# Changing a nanobody against a Nitrospira Hpt protein

The target is an Hpt domain-containing protein from Nitrospira sp., and its sequence may represent just one domain. The site is a mostly helical surface with an adjoining N-terminal loop.

Target sequence: MSDMAPVTSSCGAGPIVVLVDSAFEPLIPKFMANRNKELATMTEALATSDFATIRQLAHGMKGVSGSYGFHAMTTIAGRMEEAAKVANGTSIRQDLLELASYLTRVEITYE

Starting nanobody (VHH): EVQLVESGGGLVQAGGSLRLSCVASGIPLSKYIMAWYRQPPGNERDWVATIAVELTLYADSVKGRFTVSRDNAKNTLYLQMNSLEPEDTATYYCWDNQNQIWGQGTLVTVSS

Co-folded model of the target and the binder:
């Protein structure tokens, strides 16, 4: 009996390499710190159904992440922003899990 | 400065258990993303587990056997490893995603 494969999105073991302009190197610690705080805040906001906060933070994350070259983050944040507009908490939780996976696996290389 | 120190590694027989610790200084661990990685001898580092607030994620190879947790009062991240197999032999590292900092690692050797 073949079982449908469980969805284990973004659970691969290898690093996600992001190429970042070396001019941004001094900014990266604060950029990453802000993304970590945003993830924590959105996770807490989901627990209290505060979709407005999630939408606002996801919108900002989408806008800034592309400038630094974190394009997968832009995609995840955009999806989360849309889910927050319709109060889809299940979709937001999956996006937060995917974002957490991405942030812990990213390795930055400067060019 | 931020510092991560792993401990709890050692030699264990297959089927055994170990608990790894990662003590953080210079940052609170409380609500931020932390991860465990491992590097088998002669291989690249592989992701093992992530904890972000209450969210936990595991690589397929360890799911059901390993549990990541933290104790915010002790500023310590844990990895409970059960049902260990020889393929789990590696140096285990904790990772602070916010500051992009690795610990020094702790060696786990699983004998058959």
């Amino acid at each position: 009996m073949s079982d449908m494969a469980p969805v284990t999105s973004s659970c691969g073991a290898g690093p996600i390499v992001v190429l970042v302009d070396s001019a941004f190197e001094p900014l990266i610690p604060k950029f990453m710190a802000n993304r970590n705080k945003e993830l924590a805040t959105m996770t807490e906001a989901l627990a209290t159904s505060d979709f407005a906060t999630i939408r606002q933070l996801a919108h900002g994350m989408k806008g800034v992440s592309g400038s630094y070259g974190f394009h997968a983050m832009t995609t995840i944040a955009g999806r989360m922003e849309e889910a927050a507009k319709v109060a889809n908490g299940t979709s937001i939780r999956q996006d937060l899990l995917e974002l957490a996976s991405y942030l812990t696996r990213v390795e930055i290389t400067y060019e | 400065e931020v510092q991560l120190v792993e401990s709890g590694g050692g030699l264990v027989q297959a089927g055994g258990s170990l608990r790894l610790s990662c003590v953080a200084s210079g940052i609170p661990l409380s609500k931020y993303i932390m991860a465990w990685y491992r590097q088998p001898p002669g291989n690249e580092r592989d992701w093992v587990a992530t904890i972000a607030v209450e969210l936990t994620l595991y690589a397929d190879s360890v799911k059901g056997r390993f549990t990541v947790s933290r104790d915010n009062a002790k500023n310590t991240l844990y990895l409970q490893m059960n049902s260990l197999e020889p393929e789990d032999t590696a140096t285990y590292y904790c990772w602070d995603n916010q500051n992009q900092i690795w610990g020094q690692g702790t060696l786990v050797t699983v004998s058959s």

All structures and binding effects here are computational predictions, with no experimental measurement behind them. Numbering runs sequentially along each chain, without an antibody scheme.

Initially, the binder's CDR1 and CDR2 lie against the target helices containing Leu39 and Thr104, while its framework Trp47 reaches target Ala13. Each mutant is compared with the parent, the best design so far.

## Thr56Val/Asn97Asp

Thr56Val/Asn97Asp is expected to reduce affinity, and its placement is uncertain. In the parent, Thr56 only grazes target Leu97, while CDR3's Asn97 hydrogen-bonds to the backbone of target Leu103. Aspartate lacks asparagine's donor group, which may matter.

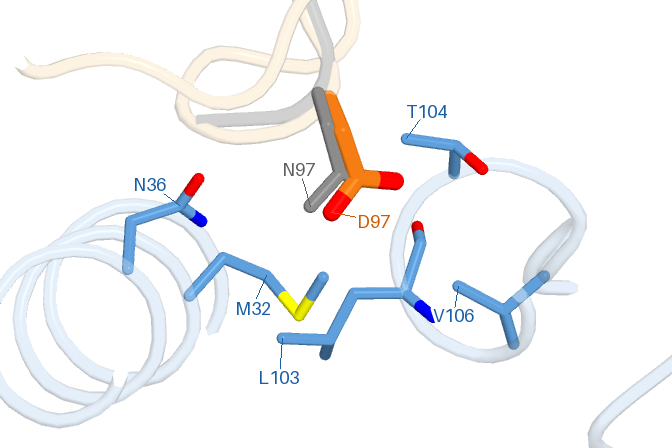
Asn97Asp on the parent's pose near target Leu103 and Thr104, with the old side chain gray, the new orange and the target blue. Here and below, any dashes link polar atoms that lie close in one sampled model; some don't hold up in repeat predictions, and the text doesn't count them.

## Ile33Phe/Asn97Phe/Gln100Gly

Ile33Phe/Asn97Phe/Gln100Gly is strongly disfavored by the calculation. Binder Ile33 sits among target Asn36, Leu39, Leu103 and Thr104, with Asn97 nearby, whereas Gln100 merely brushes target Met32. Two rings may crowd this area, but no reliable complex emerges to show it.

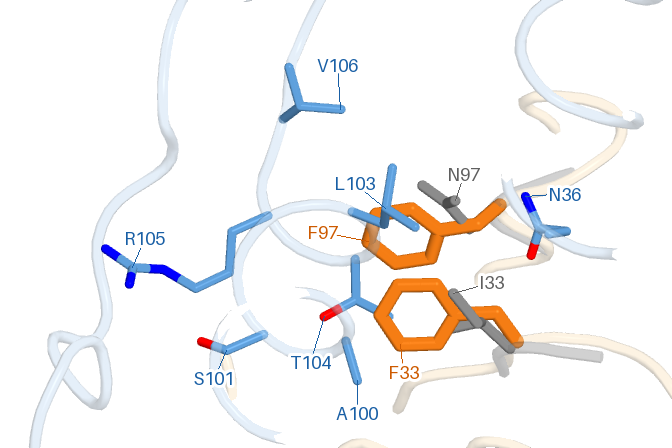
Ile33Phe/Asn97Phe on the parent's pose, beside target Asn36, Leu103 and Thr104.

## Ala52Pro/Leu57Lys

Ala52Pro/Leu57Lys is a much poorer predicted binder, without a dependable pose. In CDR2, Ala52 lightly meets target Leu39 and Ala100, and Leu57 rests on target Leu97. Proline could distort the loop, and lysine brings charge to a nonpolar contact.

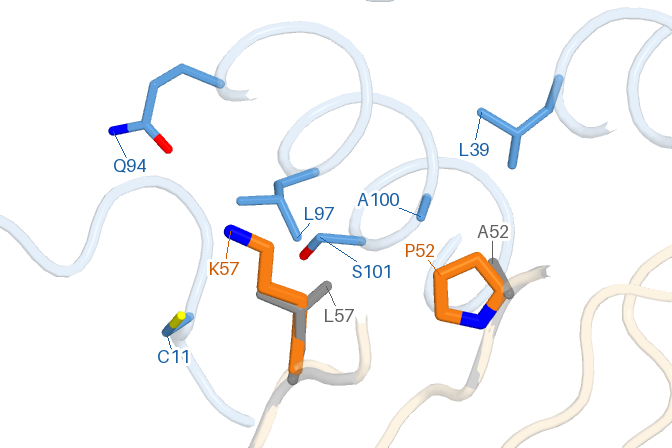
Ala52Pro/Leu57Lys on the parent's pose, near target Leu39, Leu97 and Ala100.

## Leu55His/Thr56Trp/Asn97Leu

For Leu55His/Thr56Trp/Asn97Leu the predicted effect is negative, and the pose is unresolved. Binder Leu55 lies against target Thr43, Leu96 and Leu97, a patch that may suit polar histidine less well. Added bulk at 56 and the loss of Asn97's amide are other possible causes.

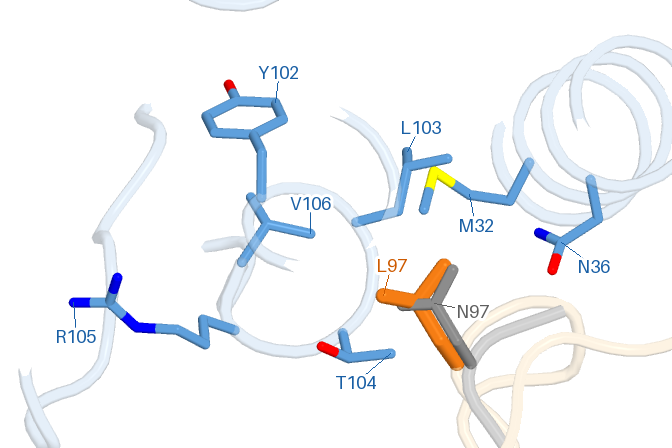
Asn97Leu on the parent's pose, near target Asn36, Leu103 and Thr104.

## Thr50Leu/Val53Tyr/Asn97Arg

Thr50Leu/Val53Tyr/Asn97Arg is computed to be highly unfavorable and cannot be placed with confidence. Leucine removes the hydroxyl with which binder Thr50 can hydrogen-bond to target Thr104. Tyrosine adds bulk where Val53 meets target Ala40 and Thr43, and arginine lengthens residue 97.

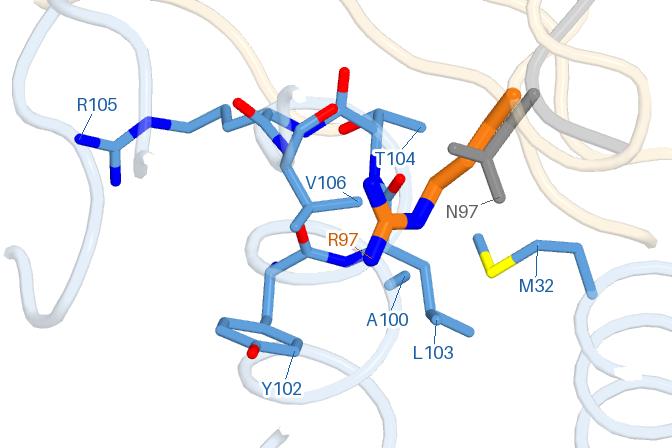
Asn97Arg on the parent's pose, near target Leu103, Thr104 and Arg105.

## Lys31Gly/Ile33Phe/Asn97Phe

Lys31Gly/Ile33Phe/Asn97Phe is expected to reduce affinity sharply, again with no trustworthy pose. Glycine cannot make binder Lys31's salt bridge to target Glu44. The recurring phenylalanine pair is the likelier problem, though neither ring is tested alone.

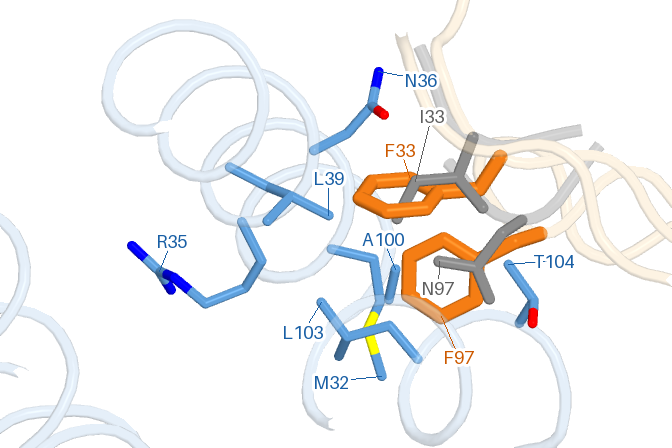
Ile33Phe/Asn97Phe with target Asn36, Leu39, Leu103 and Thr104.

## Leu55Ala/Trp95Leu

The predicted effect of Leu55Ala/Trp95Leu is strongly negative, leaving the binding mode undefined. Alanine is probably too short to cover target Leu96 and Leu97. Binder Trp95 makes only glancing contact with target Thr104, but could support CDR3.

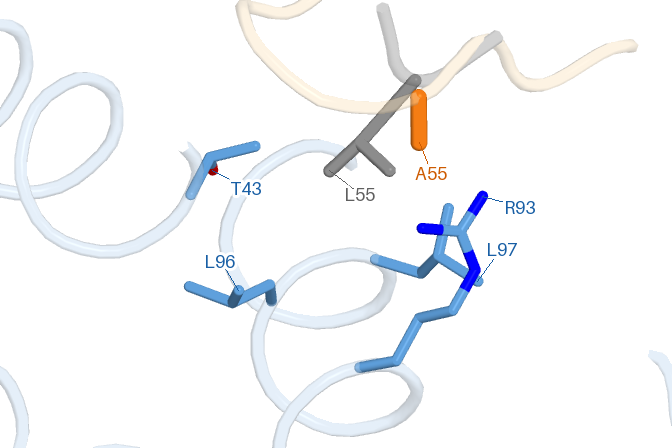
Leu55Ala on the parent's pose, facing target Thr43, Leu96 and Leu97.

## Pro28Ile/Ala52Val

Pro28Ile/Ala52Val is expected to enhance affinity greatly and becomes the parent. Where alanine scarcely reached the target, Val52 presses against Leu39 and Ala40, plausibly filling a small hydrophobic gap. Binder Tyr37 also gains packing against target Thr104. Residue 28 has no persistent contact in either form, although an indirect contribution is possible.

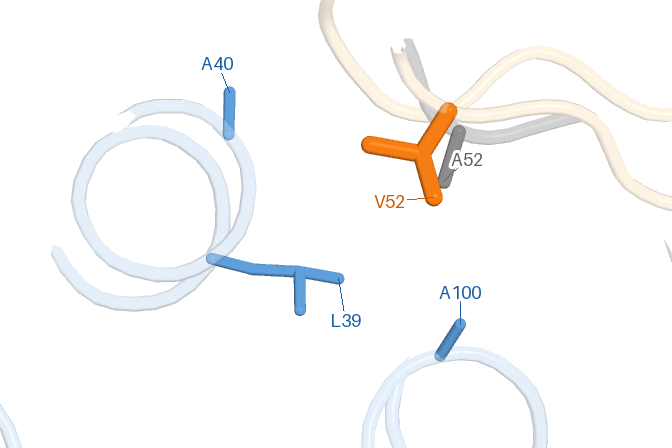
Ala52Val among target Leu39, Ala40 and Ala100.

## Thr50Gly/Gln98Trp

Thr50Gly/Gln98Trp is a far poorer predicted binder. Glycine gives up the hydrogen bond and most of the contact with target Thr104. Trp98 lies against target Pro29 and Ala33 but loses glutamine's hydrogen bond to the Ala33 backbone. The binder shifts, and its new packing apparently does not compensate.

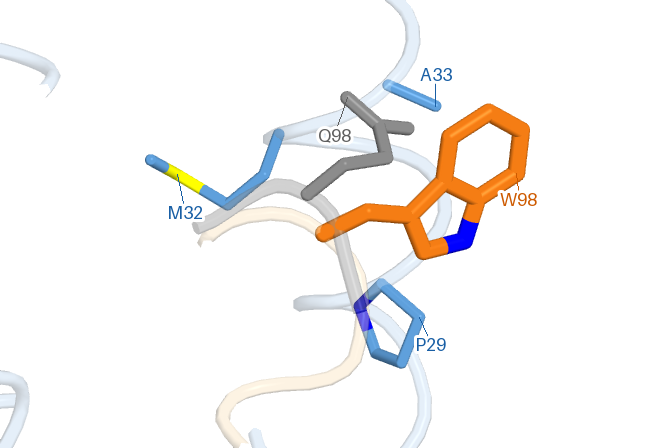
Gln98Trp near target Pro29 and Ala33, with the parent laid onto the new pose.

## Val53Gly/Leu57Val/Gln100Arg

Val53Gly/Leu57Val/Gln100Arg is favored by the calculation and is carried forward. Gly53 relinquishes packing against target Ala40, Thr43 and Glu44, Val57 retains target Leu97 and Ser101, and Arg100 has no lasting contact. Binder Trp47 and Thr50 gain contact with target Ser101 and Ala100, respectively, so smaller side chains may let CDR2 settle closer. Lys31's salt bridge disappears, suggesting it is dispensable.

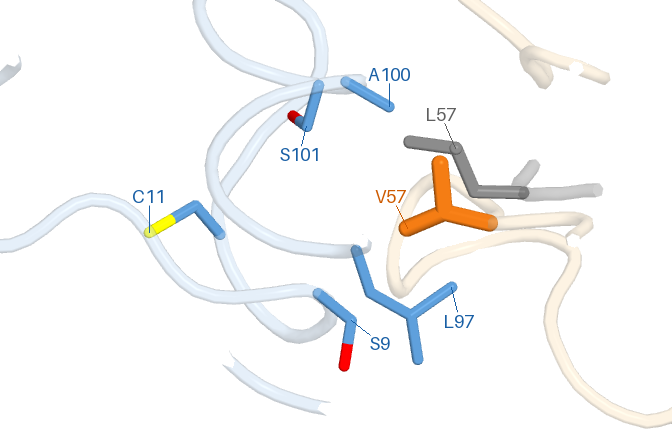
Leu57Val beside target Leu97 and Ser101.

## Val57Ile/Tyr58Trp

Val57Ile/Tyr58Trp is computed to be unfavorable. Isoleucine meets target Leu97 and Ser101 just as valine does, and neither ring at 58 consistently reaches the target. The pose moves, but the contacts do not explain the loss.

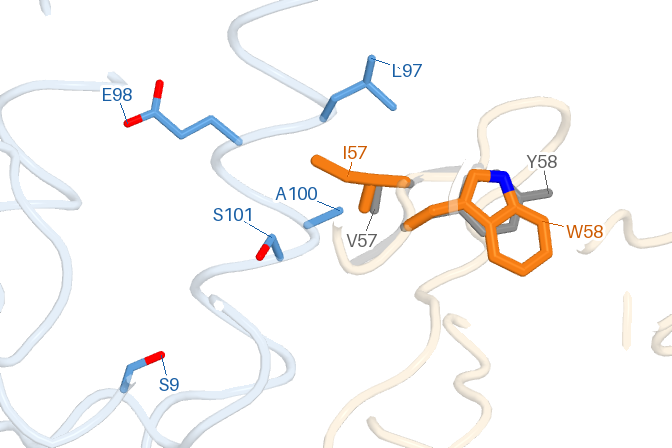
Val57Ile/Tyr58Trp near target Leu97, Glu98 and Ser101.

## Gly53Phe/Ala59Arg

Gly53Phe/Ala59Arg is disfavored by the calculation. Phe53 restores packing against target Ala40, Thr43 and Glu44, and Arg59 leans on target Ala13, which alanine only skimmed. However, binder Val52 loses target Ala40, so the ring may gain its contacts at its neighbor's expense.

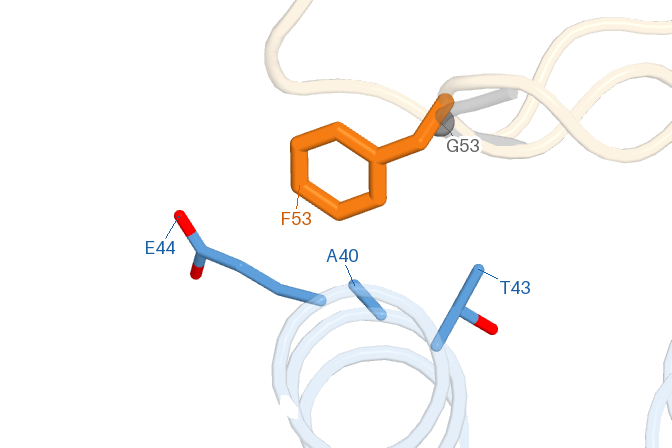
Gly53Phe against target Ala40, Thr43 and Glu44.

## Tyr32His/Gln98Asn

Tyr32His/Gln98Asn is a better predicted binder and replaces the parent. Binder residue 32 has no stable target contact before or after, and the shorter Asn98 largely withdraws from target Asn36. The contacts offer no clear reason for the gain.

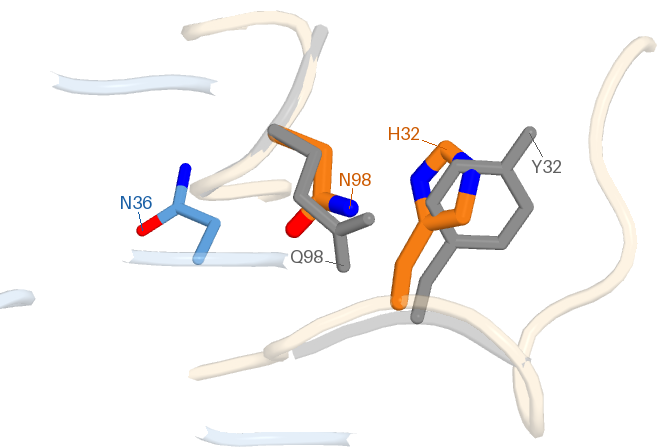
Tyr32His/Gln98Asn with target Asn36.

## Ile33Val/Thr50Arg

Ile33Val/Thr50Arg is expected to reduce affinity substantially, and no convincing pose forms. Valine shortens the side chain covering target Asn36 and Leu39. Arginine, long and charged, probably fits badly where threonine nestles against target Ala100 and Thr104.

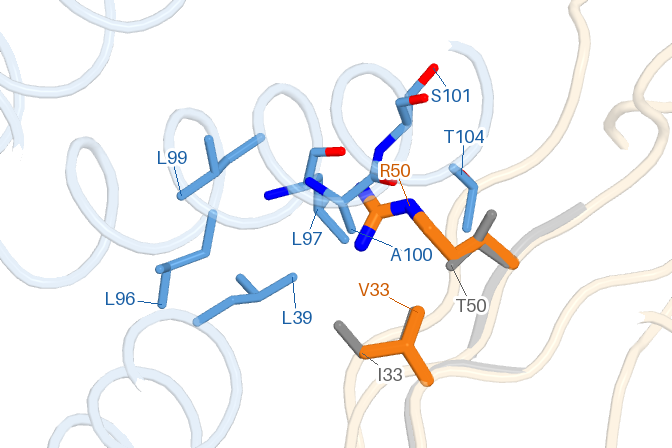
Ile33Val/Thr50Arg on the parent's pose, near target Leu39, Ala100 and Thr104.

## Thr50Ile/Ala59Pro

For Thr50Ile/Ala59Pro the predicted effect is negative. Ile50 touches target Ser101 and Thr104 but cannot keep threonine's hydrogen bond. Pro59 meets target Gly12, while binder Trp47 loses its backbone hydrogen bond to target Ala13. Either lost bond could contribute.

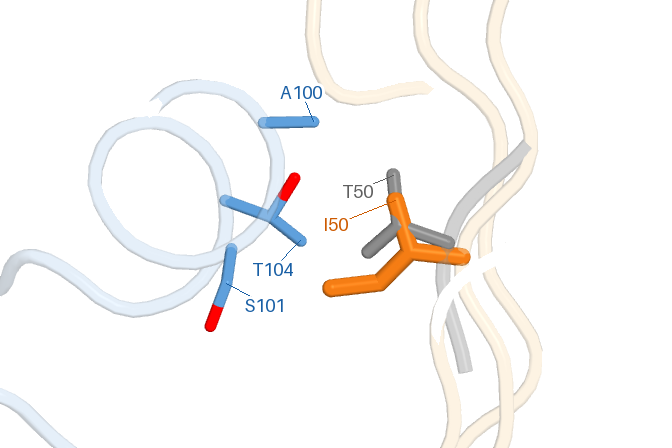
Thr50Ile beside target Ala100, Ser101 and Thr104.

## Gly53Asn/Asn97Leu

Gly53Asn/Asn97Leu is computed to be roughly neutral, so the parent stays. Asn53 adds hydrogen bonds to target Thr43 and the Ala40 backbone. Leu97 trades asparagine's hydrogen bond, by now with target Asn36, for packing against Asn36, Leu103 and Thr104, while binder Thr50 loses packing. Gains and losses may cancel, and an amide at 97 appears not to be essential.

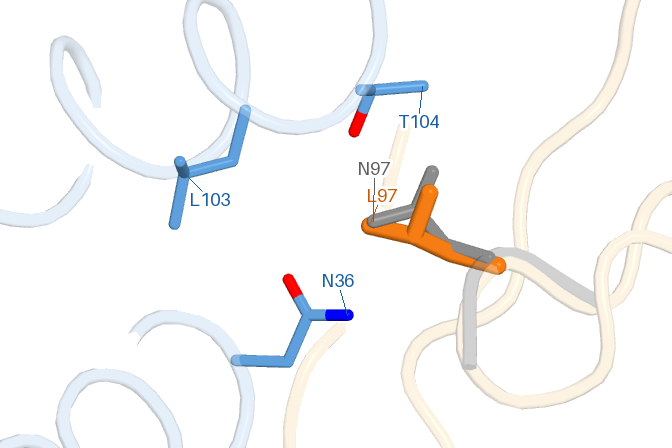
Asn97Leu against target Asn36, Leu103 and Thr104.

## Ile33Ser/Leu55Glu/Asn97Glu

Ile33Ser/Leu55Glu/Asn97Glu is heavily disfavored by the calculation, and the binder adopts a different pose. Ser33 and Glu55 leave their former patches, only brushing target Leu27, Tyr68 and Ser67. Glu97 hydrogen-bonds to target Asn34 and forms a salt bridge with Arg35, but sits near the like-charged Glu38. Losing two hydrophobic anchors plausibly undoes the original arrangement.

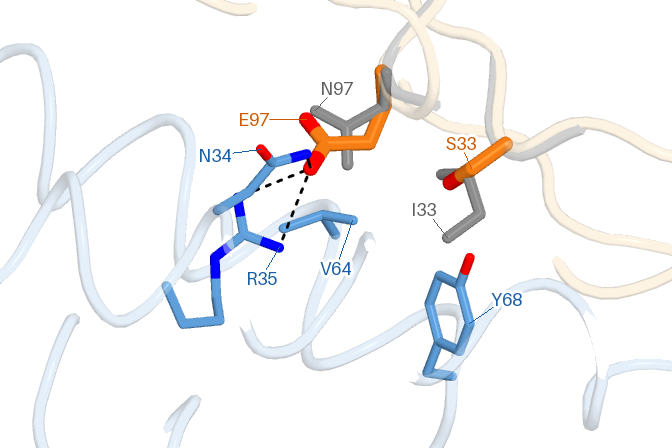
Ile33Ser/Asn97Glu near target Asn34, Arg35 and Tyr68, with the parent laid onto the new pose.

## Ile33Leu/Thr50Arg

Ile33Leu/Thr50Arg is a much poorer predicted binder, with an uncertain pose. Leucine preserves hydrophobic character opposite target Leu39, though with different branching. That casts suspicion on the recurring arginine beside target Thr104, without clearing the change at 33.

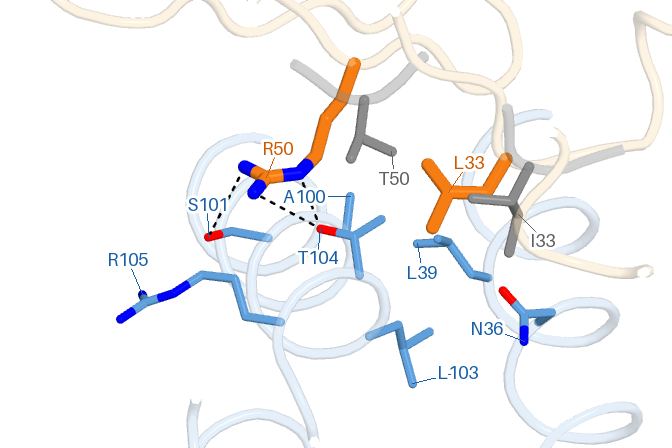
Ile33Leu/Thr50Arg on the parent's pose, near target Asn36, Leu39 and Thr104.

## The resulting design

The best design carries Pro28Ile/Tyr32His/Ala52Val/Val53Gly/Leu57Val/Gln98Asn/Gln100Arg. It is a far better predicted binder than the starting nanobody, with a confidently modelled interface.

Final sequence: EVQLVESGGGLVQAGGSLRLSCVASGIILSKHIMAWYRQPPGNERDWVATIVGELTVYADSVKGRFTVSRDNAKNTLYLQMNSLEPEDTATYYCWDNNNRIWGQGTLVTVSS

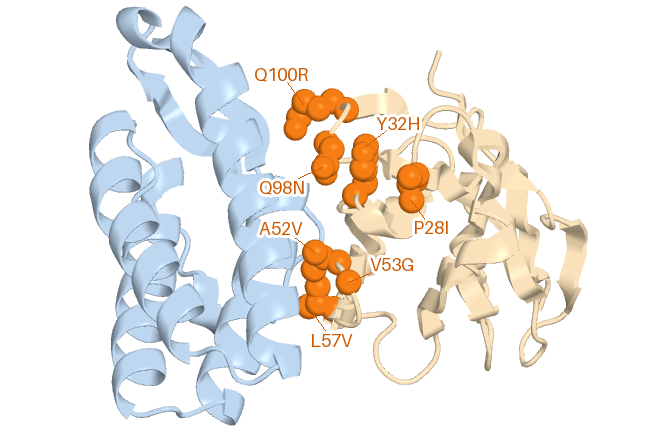
The final complex, with the target pale blue, the binder pale orange and changed side chains as orange spheres.

## What the predictions favor

The predictions favor compact aliphatic side chains against the target's helices: binder Ile33 on Asn36 and Leu39, Val52 on Leu39 and Ala40, Leu55 on Thr43, Arg93, Leu96 and Leu97, and Val57 on Leu97 and Ser101. Binder position 53 does well as glycine and appears to accept asparagine.

Hydrogen bonds complement this packing. Binder Thr50 and Tyr37 engage target Thr104, and Trp47 pairs its backbone with target Ala13, flanked by binder Asp46 and Asp60 along the same target loop. Binder Asn97 bonds to target Asn36, though leucine can be accommodated in its place.

Every mutant replacing Ile33, Thr50 or Leu55 is disfavored, as are those with rings at 53 or with charge or phenylalanine at 97. Because the changes always come in groups, these preferences are inferences. Overall, the predictions favor a snug fit at the central positions over extra bulk or additional contacts at the rim.